# Editing a minibinder against the PCI domain of SAC3 family protein B

The starting design was a helical minibinder of 63 residues that laid its first two helices against the PCI domain of Arabidopsis thaliana SAC3 family protein B. All structures and binding outcomes here were predicted, not measured.

Target sequence: NIEQMNKTSVELFQMYDDHRKKGITVPTEKEFRGYYALLKLDKHPGYKVEPSELSLDLANMTPEIRQTSEVLFARNVARACRTGNFIAFFRLARKASYLQACLMHAHFSKLRTQALASLHSGLQINQGLPVSDMSNWIGMEEEDIEALLEYHGFSIKVFEEPYMVKNDLFLHADKDYKTKCSKLVHMKK

Starting binder: SDDDEDEIILFILNLRGKANSGGSPDELEELIDEFIEDADDDEDAEELRDEAEAFIRRIRRRS

Predicted structure:
Amino acid sequence: NIEQMNKTSVELFQMYDDHRKKGITVPTEKEFRGYYALLKLDKHPGYKVEPSELSLDLANMTPEIRQTSEVLFARNVARACRTGNFIAFFRLARKASYLQACLMHAHFSKLRTQALASLHSGLQINQGLPVSDMSNWIGMEEEDIEALLEYHGFSIKVFEEPYMVKNDLFLHADKDYKTKCSKLVHMKK
Amino acid sequence: SDDDEDEIILFILNLRGKANSGGSPDELEELIDEFIEDADDDEDAEELRDEAEAFIRRIRRRS
């Protein structure tokens, strides 16, 4: 339950603040600050992180912690989610450490639904996208992306290779297609 | 590369899709800024940036 994890994280962050008042920086703070930011991504539909919560978390960090690769990574992921930039989101997932990717994995299905809904609206009737490229763009290489595409109402048309083609309706906009595991994440072990 | 051109096309499709779905001009501008930060200084990317910004100006006039 993310609410219970938030409560535990507040107690941990209070400990970091208490040590900082004594001139002590806990060596693991940068990692846990980063992980916590990744855990907060889905507070509301559409991944709108409340500005006060994110701003408060950042304000409670020193400039040195805010500038670490762990915290910058989490901020970049949060921005990609907020803007619906699935291209950046999955590129970040490829660069992620195993634990970072595991934390991002909880959001893959929703990001995929949002990406496909946006692309359905943006595509023209006679415009298709190669399925192999789509697999890369939404992090489903070596996974059954065609099942996902068909679930949401796209057709697969095979010419020299499979292409994703839109139909009149985007299906299941409010119900994500669930997958069991991610090859992208598991490859990082 | 071919991947860069395909990615620009995908970005434009995503931008169009979000605008069609009621994305605010501020949200669309942030998406464009994100793309620009990730892009190389390719002239083709800059031209598409100009088109994306013109698209945003049309959206702001309608709101």

On binder helix 1, L10 and L13 covered a largely hydrophobic target patch including F86, L119, L129 and W137, while binder N14, R16 and N20 hydrogen-bonded to target S118, G122 and S121, respectively. Helix 2 presented an acidic face, its E27, E30, E34, E37 and D38 pairing with the target's K48, R79, R82 and R91. Each mutant was built on, and compared with, the best design so far, called the template.

1. L10A+A39M changed a leucine that lay against target F86, I87, L119 and W137, and a loop alanine with no persistent target contact. The pair was computed to be favorable and became the template. Binder A10 reached only target W137, and M39 stayed off the interface. The contacts do not explain the gain, and neither edit can be credited alone.

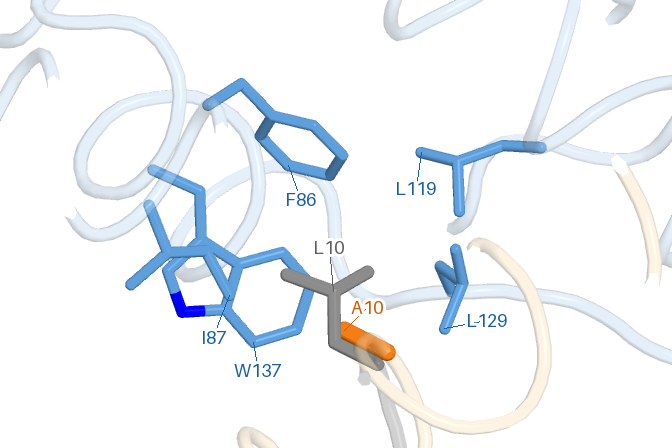
L10A beside target F86, I87, L119 and W137, with the old side chain gray, the new one orange and target residues blue. In every panel, a dashed line is a polar contact in that particular model; some don't hold up in repeat predictions, and the text doesn't count them.

2. In R16Q+E34D, the old arginine had hydrogen-bonded to the backbone of target G122, and the glutamate had bonded to target T83 while resting on R79 and N85. The modelled interaction got much weaker. Binder D34 formed a salt bridge to target R79 and bonded to N85 instead of T83, but Q16 only grazed target G122. Losing the original hydrogen bonds may have outweighed the replacements.

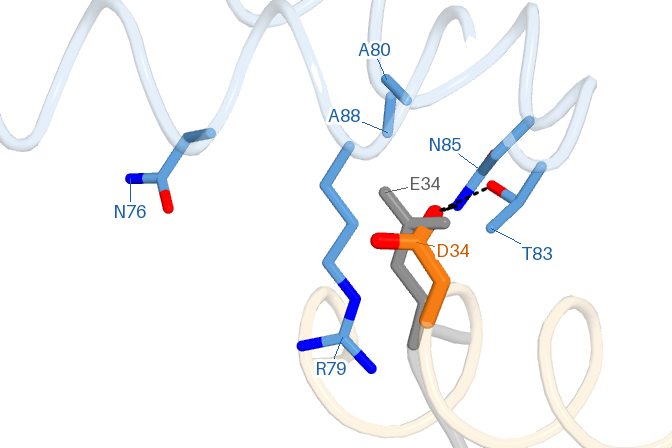
E34D among target R79, A80, T83 and N85.

3. D6E+G17T+E30S altered an aspartate beside target D133 and W137, a glycine skimming target S118, S121 and G122, and a glutamate touching target T83 and paired with R82. This mutant was computed to be strongly unfavorable, and it could not be placed reliably. One possibility is that threonine crowded a spot where glycine had let the helix approach closely.

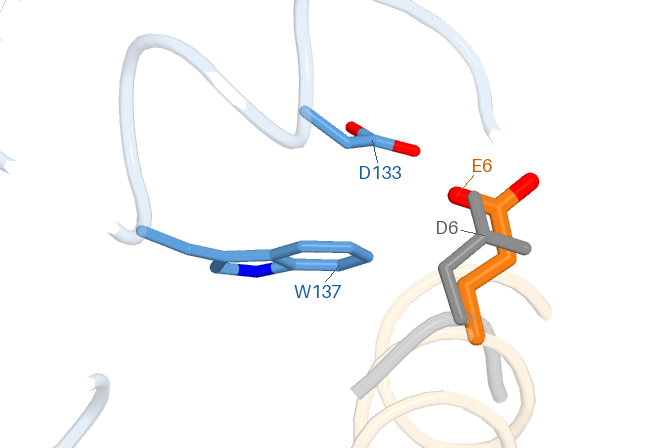
D6E, laid onto the template's pose, near target D133 and W137.

4. A10G+R16A+E30K replaced the binder side chains contacting target W137, G122 and R82, respectively. The predicted interaction weakened sharply, leaving no dependable binding geometry. Glycine tends to loosen helices, alanine has no side-chain hydrogen bond donor, and lysine could repel target R82, so any of the edits might have contributed.

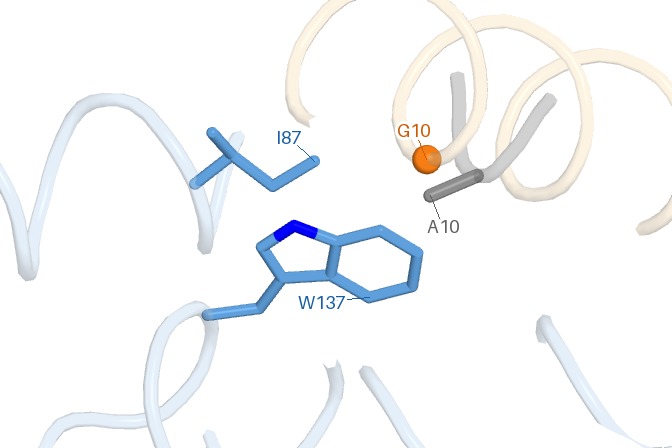
A10G next to target I87 and W137.

5. D6F+A10I edited two residues that leaned on target W137, the aspartate also lying near the like charge of target D133. The computed effect was very unfavorable. Yet binder F6 met target P130, D133 and W137, and I10 reached target F86, I87, L129 and W137. Farther along, binder L13 lost target Q127 and N20 lost a hydrogen bond to target S121, suggesting that the added bulk shifted the helix.

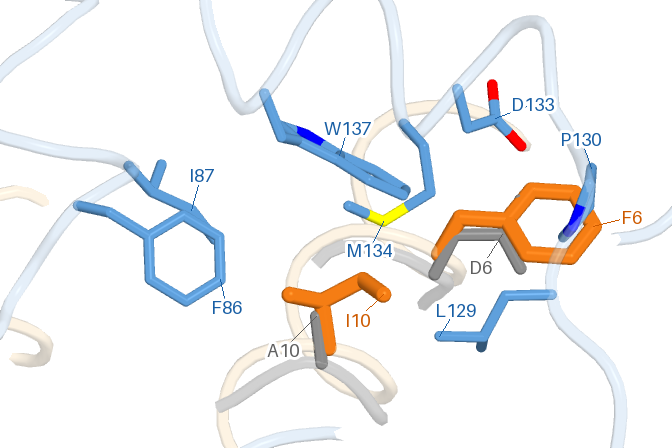
D6F+A10I with target F86, I87, L129, P130, D133 and W137.

6. A10L+L13K+L31K restored the leucine facing target W137 and put lysines where leucines had touched target L123, Q127 and L129 (position 13) and T83 and N85 (position 31). The modelled interaction became far weaker, and no trustworthy pose emerged. Burying a charge among the target's leucines would be a plausible cost, though K13 was not tested alone.

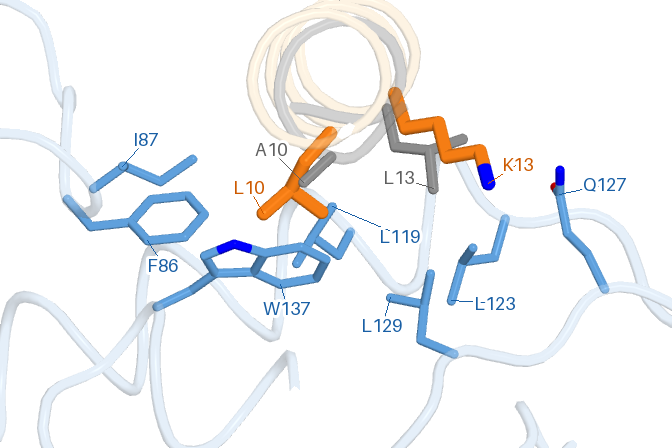
A10L+L13K facing target F86, I87, L119, L123, L129 and W137.

7. E34L+F35I changed neighbors on helix 2: the glutamate bonded to target T83 and lying against R79 and N85, and a phenylalanine that just brushed target N85. This was computed to be highly unfavorable. Binder L34 still touched target R79 and T83, and I35 remained marginal. Leucine cannot hydrogen-bond through its side chain, which probably suited this polar site poorly.

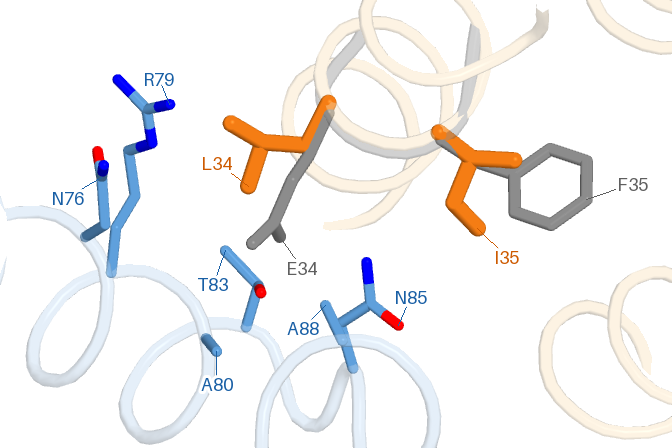
E34L+F35I near target R79, A80, T83 and N85.

8. In D6P+L31N+D33V, the outgoing residues had lain against target W137, rested on target T83 and N85, and grazed target R79, respectively. A much weaker modelled interaction followed. Binder P6 kept target W137, N31 bonded to the target T83 backbone but left N85, and V33 had no lasting contact. Salt bridges appeared elsewhere, so the contacts give no clear explanation; proline and asparagine may have destabilized their helices.

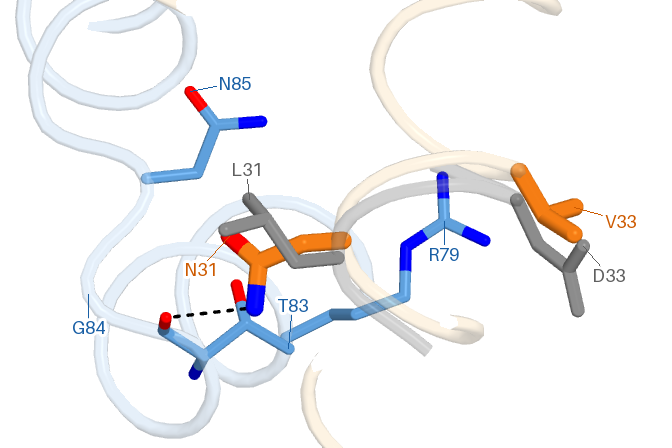
L31N+D33V opposite target R79, T83, G84 and N85.

9. A10Y+E30R+E34F replaced the alanine on target W137 and the glutamates that engaged target R82 and T83. The set was computed to be markedly unfavorable, and its placement was uncertain. Crowding by tyrosine, repulsion between arginines and the loss of a polar group at binder position 34 are all possible causes.

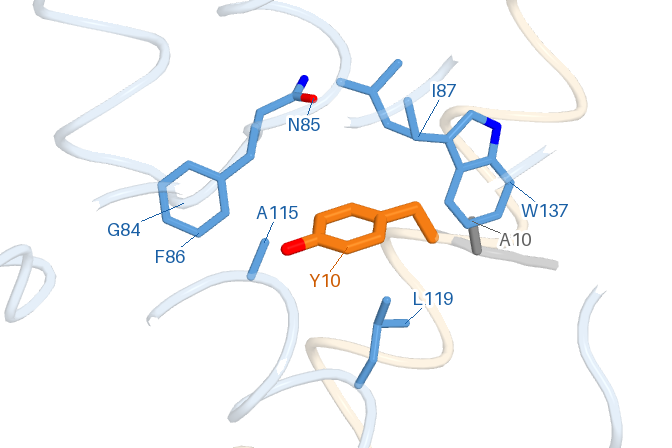
A10Y amid target F86, I87, A115, L119 and W137.

10. E7D+L13F shortened a glutamate that touched target I87 and paired with R91, and enlarged the leucine against target L123, Q127 and L129. The modelled interaction weakened greatly. Both new residues kept those partners, and D7 added a hydrogen bond to target W137. However, binder D6 came off target W137 and N20 lost a bond to target S121, so the helix may have sat less well overall.

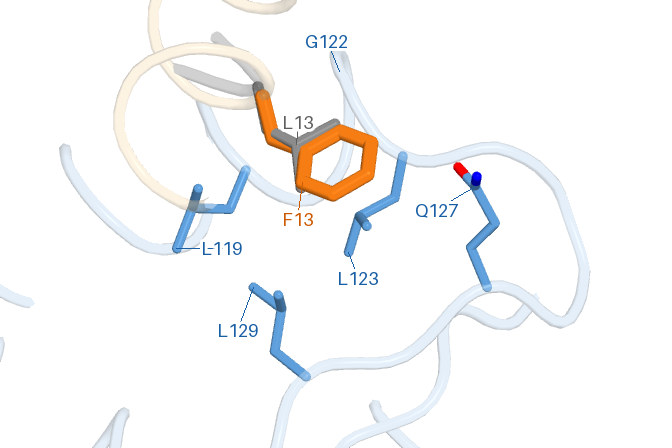
L13F against target L119, G122, L123, Q127 and L129.

11. R16H+N20S changed the residues that hydrogen-bonded to the backbone of target G122 and to both backbone and side chain of target S121. The prediction was strongly unfavorable. Binder H16 and S20 hardly reached those partners, while binder L13 and K18 lost touch with target Q127 and G84. The shorter side chains probably could not span the gap, despite remaining polar.

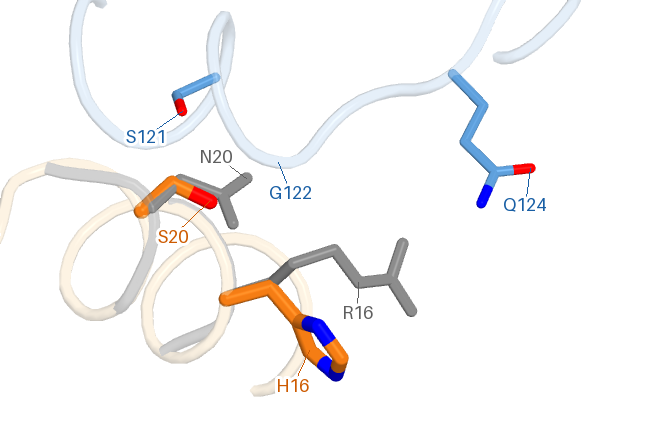
R16H+N20S alongside target S121, G122 and Q124.

12. A10Y+D33Q edited the alanine on target W137 together with an aspartate in only glancing contact with target R79. The computed interaction got far weaker, with no settled pose. Because binder position 33 was peripheral, tyrosine overfilling the space at position 10 is the likelier cause, though that remains an inference.

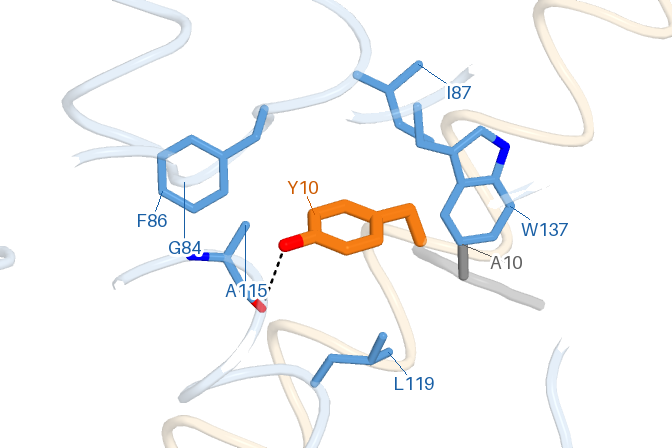
A10Y with target G84, F86, I87, L119 and W137.

13. L13F+E30L replaced the leucine lying on target L123, Q127 and L129 and the glutamate paired with target R82. These edits were computed to be very unfavorable, and the model found no reliable arrangement. Leucine could not keep the salt bridge, and phenylalanine may have been too bulky for its site.

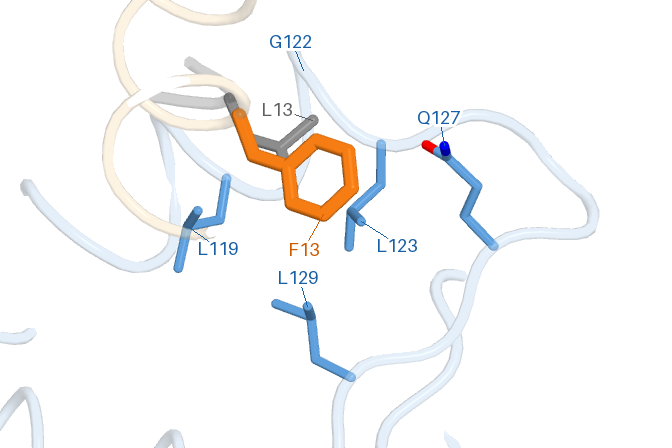
L13F near target L119, L123, Q127 and L129.

14. L13I+E34N exchanged that same leucine for its isomer, and put an amide in place of the glutamate contacting target R79, T83 and N85. The modelled interaction got stronger, and this mutant became the template. Binder I13 added target L119 and G122 to the leucine's partners, and N34 hydrogen-bonded to both target T83 and N85. Binder E27 and D38 regained salt bridges, and K18 its backbone bond to target S118, though E30 slipped off target T83. Better shape matching at either edited site could have helped.

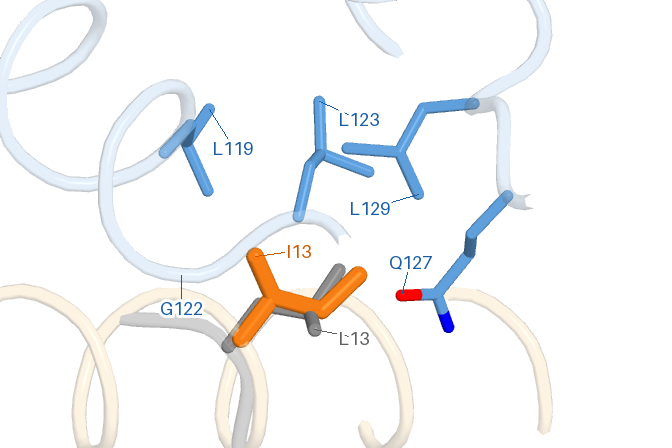
L13I among target L119, G122, L123, Q127 and L129.

15. K18L+S21M+D42E changed a lysine whose backbone bonded to target S118, a serine that skimmed target S121, and a helix 3 aspartate without sustained target contact. The combination was computed to be favorable and was carried forward as the template. Binder L18 kept the backbone bond and also leaned on target S118, M21 lay across target A117, S118 and S121, and E42 stayed out of contact. Added nonpolar packing beside the hydrogen bonds is a plausible reason, although no edit was isolated.

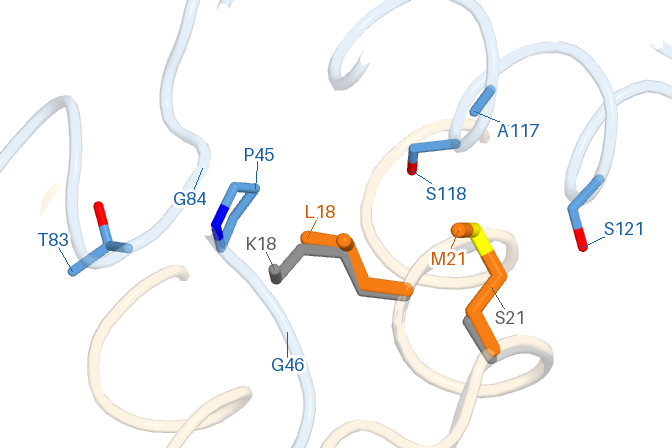
K18L+S21M near target G84, A117, S118 and S121.

16. D6V+L31N replaced the aspartate beside target D133 and W137 and the leucine on target T83 and N85. The modelled interaction got weaker, so the template stood. Binder V6 touched target P130, D133 and W137, and N31 traded target N85 for a backbone bond to T83. The backbones of binder N14 and L18 lost their bonds to target S118, and N34 lost its bond to target T83. Those losses may have outweighed any relief of charge repulsion.

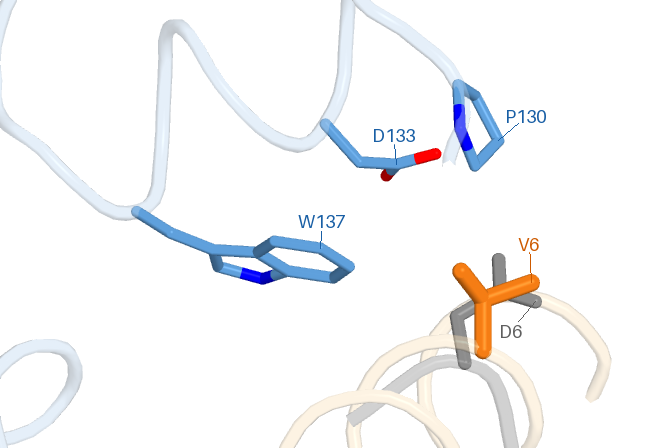
D6V beside target P130, D133 and W137.

The best design was mutant 15, carrying L10A+L13I+K18L+S21M+E34N+A39M+D42E. Its modelled interaction was far stronger than that of the starting design, and its interface was predicted with confidence.

Final binder: SDDDEDEIIAFIINLRGLANMGGSPDELEELIDNFIEDMDDEEDAEELRDEAEAFIRRIRRRS

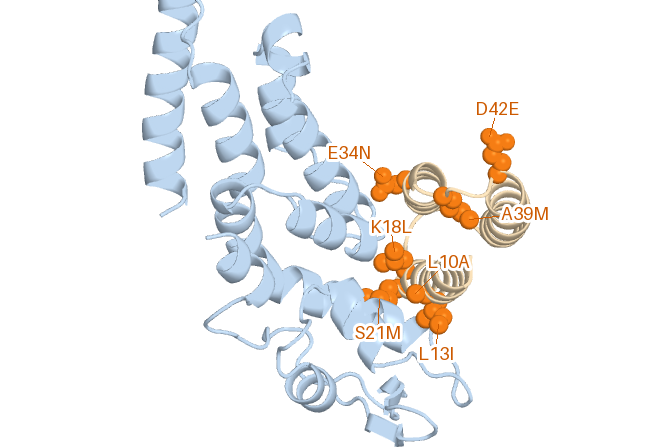
The whole final complex, with the target pale blue, the binder pale orange and side chains that differ from the start as orange spheres.

On binder helix 1, the predictions favored fit over bulk: alanine at position 10 against target W137, isoleucine at 13 among target L119, L123 and L129, and leucine at 18 with methionine at 21 around target S118. Binder N14, R16 and N20 supplied hydrogen bonds to target G84, S118, G122 and S121, while binder E7 paired with target R91.

On helix 2, they favored acids at 30, 37 and 38 facing target R82, R79 and R91, with leucine at 31 and asparagine at 34 over target T83 and N85. Binder E27 bonded to the backbone of the target loop from Y47 to V49.

The predictions went against mutants with glycine or large residues at binder position 10, lysine or phenylalanine at 13, shorter side chains at 16 and 20, polar residues at 31, aspartate or hydrophobic residues at 34, or replacements for D6 and E30. Because every mutant combined edits, each of these preferences is an inference from the pattern of outcomes.